The site on this HIT family protein poses a problem of mixed chemistry. A helix displays nonpolar side chains, with charged residues and loops close by, so a binder must cover a greasy patch without stranding polar groups away from water. The binder here is a nanobody, and every structure and binding effect described is computed, not measured.

Target sequence: MKEFTLDDRLANDSVSVAITGLCDVRLMKDRRWPWLVLIPRRPDKSEVFELTPLDRILLTFETDKVASALKTVTGAAKINVGALGNIVRQLHVHVIARFEGDANWPGPVWGYGKAEPYSDEDMNSLIAKLRETLSQ

Starting nanobody: QLQLVESGGGLVQAGGSMRLSCAASGSIIFLVSGWHRQAPGKQRELVAAILGDLTAYDDSVKGRFTISRDNTKNTVYLQMNSLKVEDTAVYYCARLRLVSGRYLTYWGQGTQVTVSS

The predicted pose of the binder on its target:
Amino acid sequence: MKEFTLDDRLANDSVSVAITGLCDVRLMKDRRWPWLVLIPRRPDKSEVFELTPLDRILLTFETDKVASALKTVTGAAKINVGALGNIVRQLHVHVIARFEGDANWPGPVWGYGKAEPYSDEDMNSLIAKLRETLSQ
Amino acid sequence: QLQLVESGGGLVQAGGSMRLSCAASGSIIFLVSGWHRQAPGKQRELVAAILGDLTAYDDSVKGRFTISRDNTKNTVYLQMNSLKVEDTAVYYCARLRLVSGRYLTYWGQGTQVTVSS
């Protein structure tokens, strides 16, 4: 009987936003982009195809809800969605709000520059708006 | 109380077809509906699920089984074609509500499906 444990690097680099039916939803500590990660709470998963078929459609459903909420809350021009995992192997899906002219636009966020922390006020404000929208 | 009423099981020859049905009493709206099966000595495993326009199938049944629903009757169906002996199992309807951010699953009693060679 295995229990889910969040990867230490994901835990250190992010702050909790919400727990959905499947995922731990977290905000990356980088104010350059409103950047969420969704971690399905299933032990020993590194790839989407390792999830059961039911968990895969739940992940799709939750990714859509989180992406929609993020776009609504931030007014983003676009949402980027992707999974990499070359360094942190635990399965996690990135959901990122993008604005024309944001850092590295139109390039992807990964590998660009160094993270810039939020102020506590800005972080808490964004998290509160996201929680409200996701609970609807 | 909410009840799931399963029907359609029984004995069928290999290569044959069978349709399972699962009706819910009342007007409860389900997020996900689907079927699991448990073969003798095995754990219960997902067969098929439907969420809106999304469907998911276990690899062993893809192309042979089709899940569908009729919202006017609050009923989900599993059409099983080209049945094999290894499809022999008890099939359980499973239907899932989202309530206050949690998934609540309701199970049917189970329907025996036996495929003879």

Numbering runs sequentially along each chain, not by an antibody scheme. Initially, binder L31, L51 and L98 meet target F61, while binder V32, L46, L54 and A56 cover target P53, L54, I57 and T60. Each step mutates the best design so far, the incumbent.

## Step 1

Verdict on A to M at position 56 with Y to V at position 103? Strongly detrimental, by prediction.

In the incumbent, A56 in CDR2 rests on target P53 and I57, while Y103 in CDR3 lies against target G21 and L58 and hydrogen-bonds to E62. The variant has no reliable placement. Valine cannot supply that bond, and methionine may fit poorly, but their effects cannot be separated.

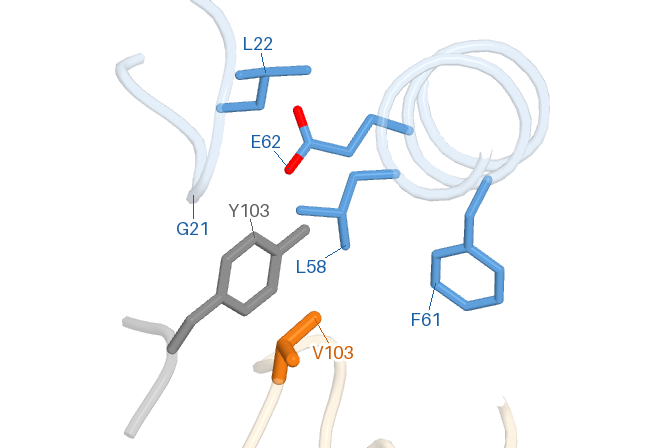
Y to V at position 103 near target G21, L58 and E62, with the old side chain gray, the new one orange and target residues blue. Dashes in these pictures mark polar contacts in a single prediction; some don't hold up in repeat predictions, and the text doesn't count them.

## Step 2

Should V to G at position 32 with T to I at position 55 keep, gain or lose binding? It is expected to lose binding.

Binder V32 in CDR1 contacts target L54, whereas binder T55 only grazes target I57. No dependable pose emerges, so the loss of valine's nonpolar surface is only a plausible cause.

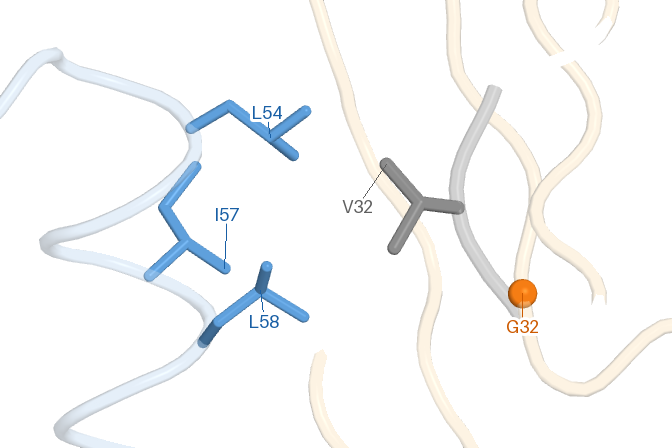
V to G at position 32, with target L54, I57 and L58.

## Step 3

Would G to E at position 52 with R to E at position 102 hurt the binder's grip? No, predicted binding improves, and this variant becomes the incumbent.

Neither old residue has a steady partner. Now E52 in CDR2 lies against target F61, and E102 in CDR3 brushes target G21 and R41. Binder Y103 adds target L22, while binder L98 leaves F61. Extra packing may help, as may replacing a positive charge near R41.

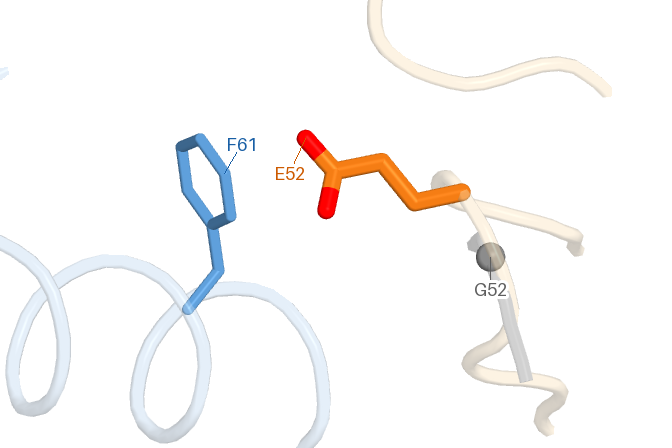
G to E at position 52, with target F61.

## Step 4

Verdict on V to H at position 32 with L to H at position 54? Detrimental, as modelled.

The pose shifts. Position 32 trades target L54 for L58, and position 54 trades target I57 and T60 for F61. Other contacts form, but binder L31 and A56 lose their packing. Polar histidines probably suit this greasy helix less well.

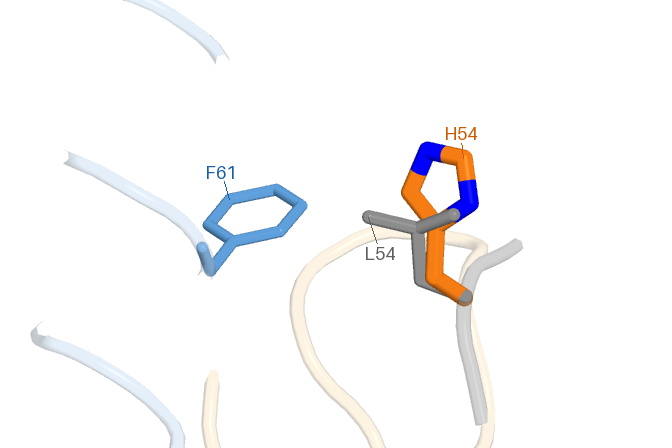
L to H at position 54 near target F61, with the old binder laid onto the new pose.

## Step 5

Is binding kept, gained or lost with L to I at position 96 and E to D at position 102? It is predicted to stay about level, so the incumbent stands.

In CDR3, L96 has no steady contact and I96 only skims target L54. The shorter D102 still brushes target G21 but no longer R41. Both mutations conserve chemistry at marginal contacts, which may explain the tie.

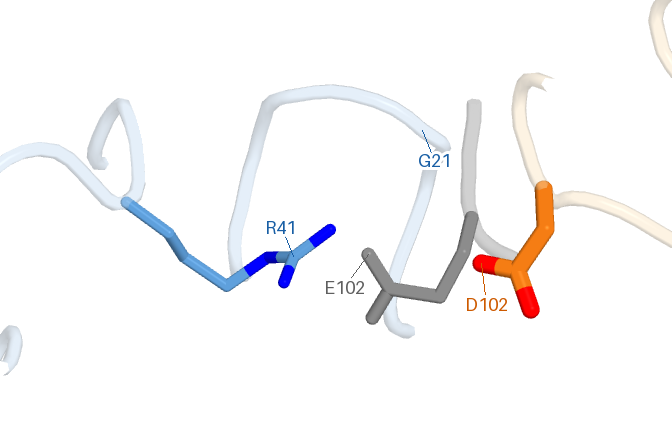
E to D at position 102, with target G21 and R41.

## Step 6

Would A to T at position 49 with G to Q at position 101 hurt the grip? Yes, computed binding weakens.

Both old residues touch the target only lightly. T49 in CDR2 now presses on target I57, and Q101 in CDR3 on target I19. These firmer contacts do not explain the loss.

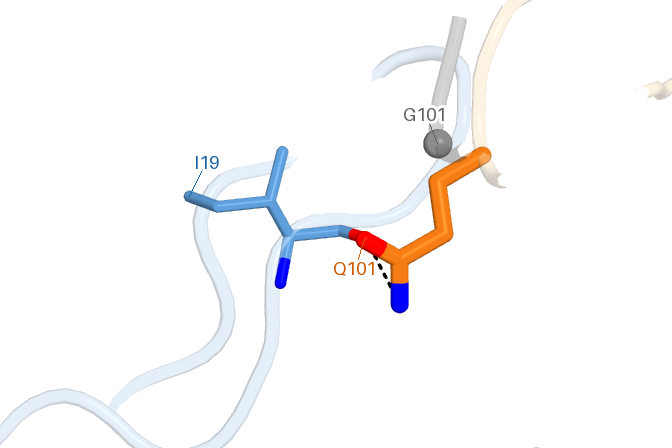
G to Q at position 101, with target I19.

## Step 7

Verdict on V to Y at position 32 with T to I at position 55? Predicted to be detrimental.

Binder Y32 reaches target I57 as well as L54, while position 55 loses its light touch. The pose shifts, and binder L54 leaves target I57 and T60. The large ring may displace its neighbours, although I55 could contribute.

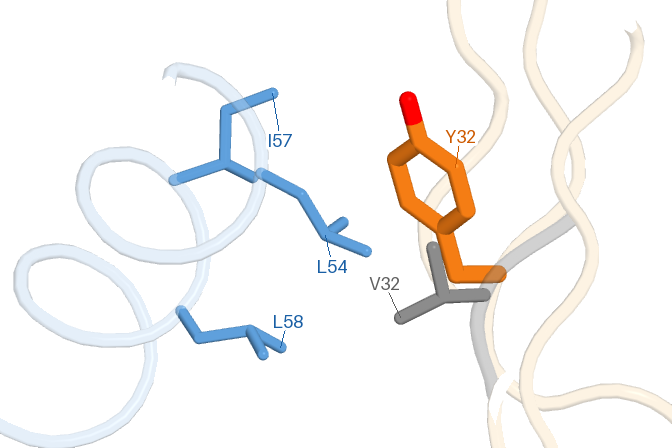
V to Y at position 32, with target L54, I57 and L58.

## Step 8

What should happen to binding with L to I at position 51 and Y to F at position 103? A large loss is expected.

Binder L51 in CDR2 sits against target I57 and F61, but the variant cannot be placed with confidence. Phenylalanine keeps the ring of Y103 and drops the hydroxyl, suggesting that the bond to target E62 matters. This pair alone cannot clear isoleucine of blame.

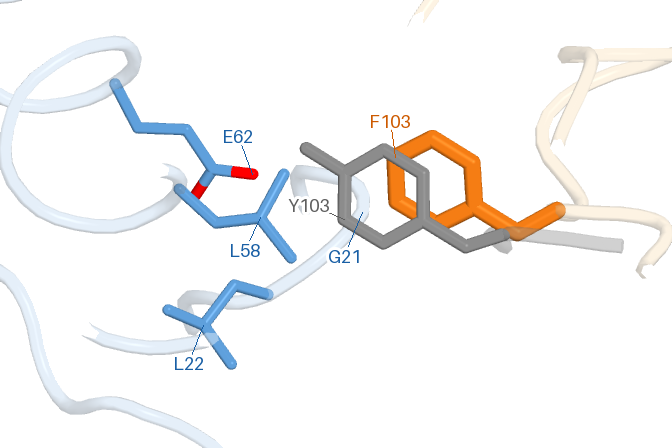
Y to F at position 103, laid onto the earlier pose, with target G21, L22, L58 and E62.

## Step 9

Would A to Y at position 56 with G to N at position 101 loosen the grip? No, it is predicted to tighten, and both mutations carry forward.

Binder Y56 keeps alanine's partners, target P53 and I57, and offers them a broader surface. Binder N101 goes beyond glycine's glancing contacts, resting on target I19 and making a backbone hydrogen bond with R41. Binder L96 gains target L54, although binder L54 loses target I57 and T60. Either mutation could supply the benefit.

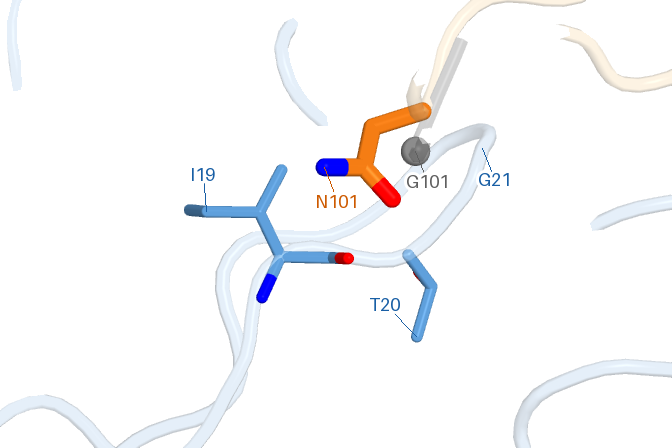
G to N at position 101, with target I19, T20 and G21.

## Step 10

Verdict on L to Y at position 96 with Y to N at position 103? Severely detrimental in the computation.

No trustworthy pose remains. Asparagine is probably too short to span target G21, L22, L58 and E62 as tyrosine does, and a ring at binder position 96 may crowd target L54.

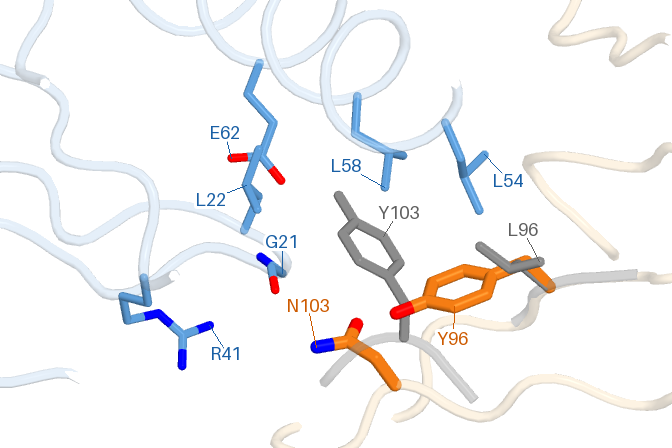
Y to N at position 103 and L to Y at position 96, laid onto the earlier pose, with target L22, L54, L58 and E62.

## Step 11

Should V to L at position 32 with Y to R at position 103 keep, gain or lose binding? It is expected to lose a great deal.

Binder V32 now only skims target L54 and L58. Arginine at 103 could in principle pair with target E62, yet no convincing complex forms. Charge seems a poor substitute for the ring's packing, though leucine may share responsibility.

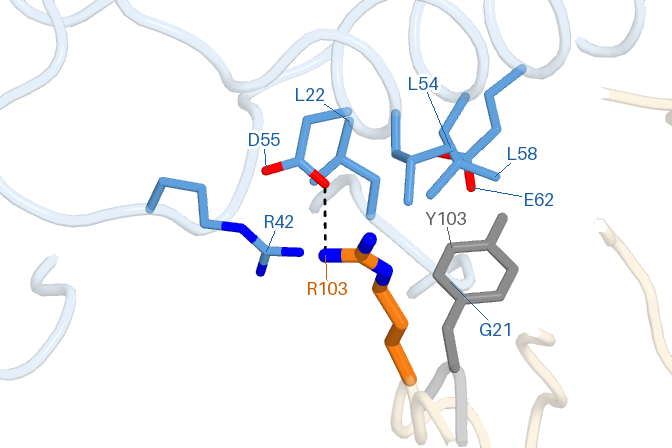
Y to R at position 103, with target G21, L22, L58 and E62.

## Step 12

Would the grip suffer from S to A at position 33, L to I at position 51, L to I at position 96 and S to D at position 100? No, modelled binding improves, and all four join the incumbent.

Binder I51 retains target I57 and F61, and binder I96 retains target L54. Positions 33 and 100 have no steady contact before or after. The gains lie elsewhere: binder E52 forms a salt bridge with target K65, and binder L54 regains target I57 and T60. Subtle loop adjustment may be responsible. That I51 is tolerated here points toward F103 as the trouble in step 8.

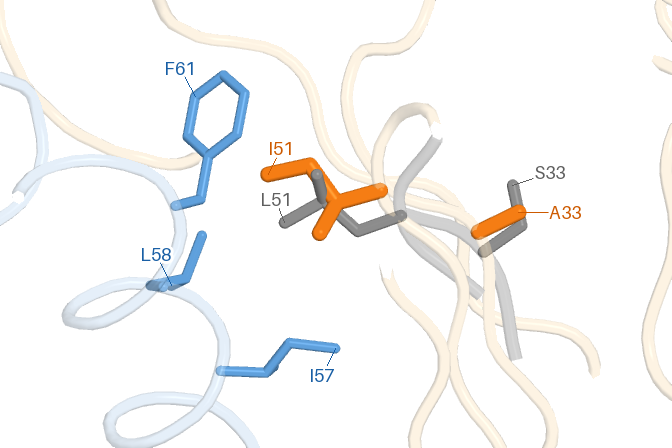
L to I at position 51 and S to A at position 33, with target I57, L58 and F61.

## Step 13

Verdict on L to F at position 31, V to N at position 32, Y to L at position 56 and E to R at position 102? Highly detrimental, by prediction.

The variant's placement is uncertain. In the incumbent, E102 now forms a salt bridge with target R41, which arginine would tend to repel. The other mutations may disturb packing along the target helix, from P53 to F61.

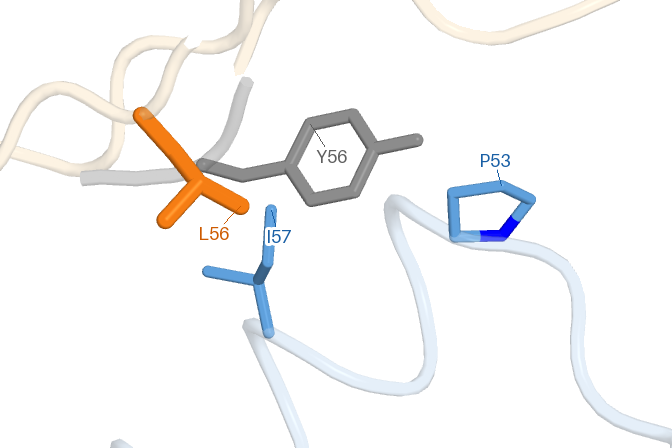
Y to L at position 56, with target P53 and I57.

## Step 14

Is binding kept, gained or lost with V to G at position 32, I to L at position 51, E to G at position 52 and N to G at position 101? A steep loss is predicted.

Binder G32 loses touch with the target, G52 gives up the bridge to target K65, and G101 surrenders target I19 and the bond with R41. The salt bridge from binder E102 also goes. Although L51 adds target L58, three glycines remove surface and probably loosen the loops.

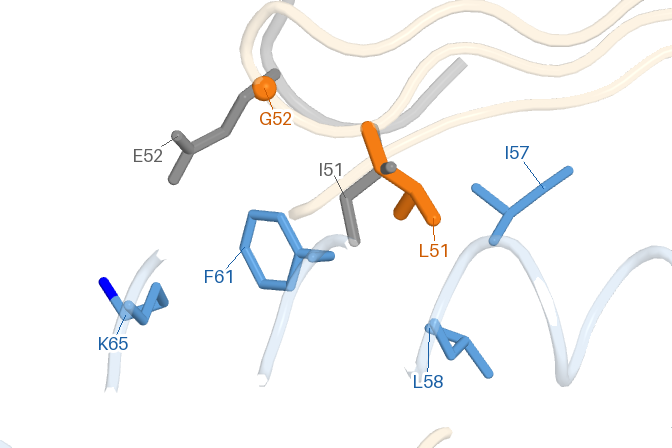
I to L at position 51 and E to G at position 52, with target I57, L58, F61 and K65.

## Step 15

Would E to W at position 52 with Y to T at position 56 hurt the grip? Yes, computed binding weakens sharply.

Binder W52 still meets target F61 but cannot form a salt bridge with K65. Binder T56 keeps target I57 and loses P53, while binder L54 leaves target T60. Lost charge pairing and reduced coverage are both plausible causes.

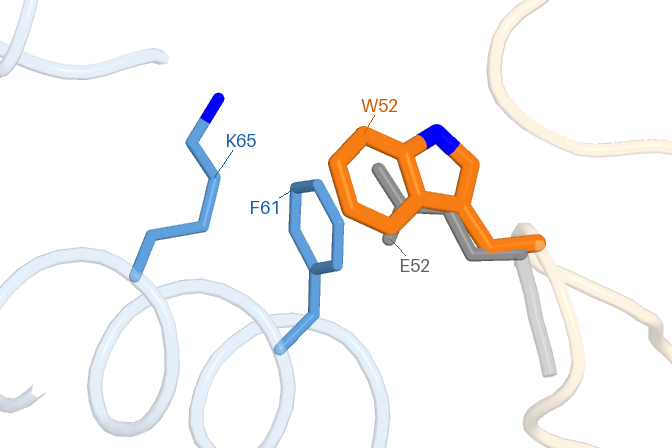
E to W at position 52, with target F61 and K65.

## What the target wants

The best design comes from step 12. It is predicted to bind far better than the start, with moderate confidence in its interface.

Final nanobody: QLQLVESGGGLVQAGGSMRLSCAASGSIIFLVAGWHRQAPGKQRELVAAIIEDLTYYDDSVKGRFTISRDNTKNTVYLQMNSLKVEDTAVYYCARIRLVDNEYLTYWGQGTQVTVSS

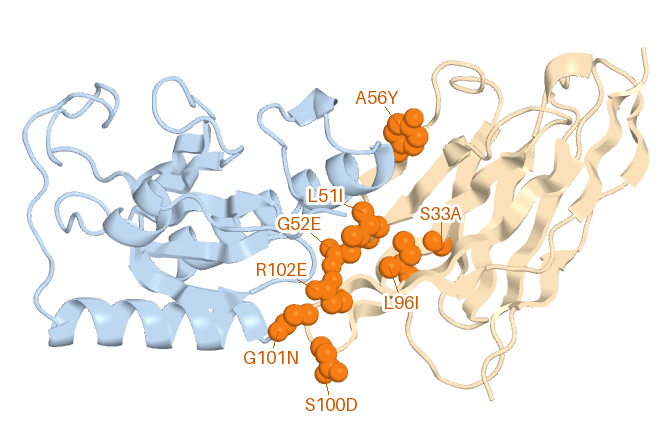
The final complex, with the target pale blue, the binder pale orange and side chains that differ from the start as orange spheres.

The predictions favor nonpolar cover for the target helix: binder L31, I51 and L54 around target F61, binder Y56 over target P53 and I57, and binder L46 and I96 on target L54. Around that patch they favor acidic residues at binder positions 52 and 102, facing target K65 and R41, and N101 beside target I19. They also favor keeping binder Y103, which combines ring packing with a hydrogen bond to target E62.

Because mutations always come in groups, individual credit remains an inference. Still, the predictions argue against replacing Y103 or V32, putting histidine at binder position 54, removing the salt-bridging acids, or trimming contact residues to glycine.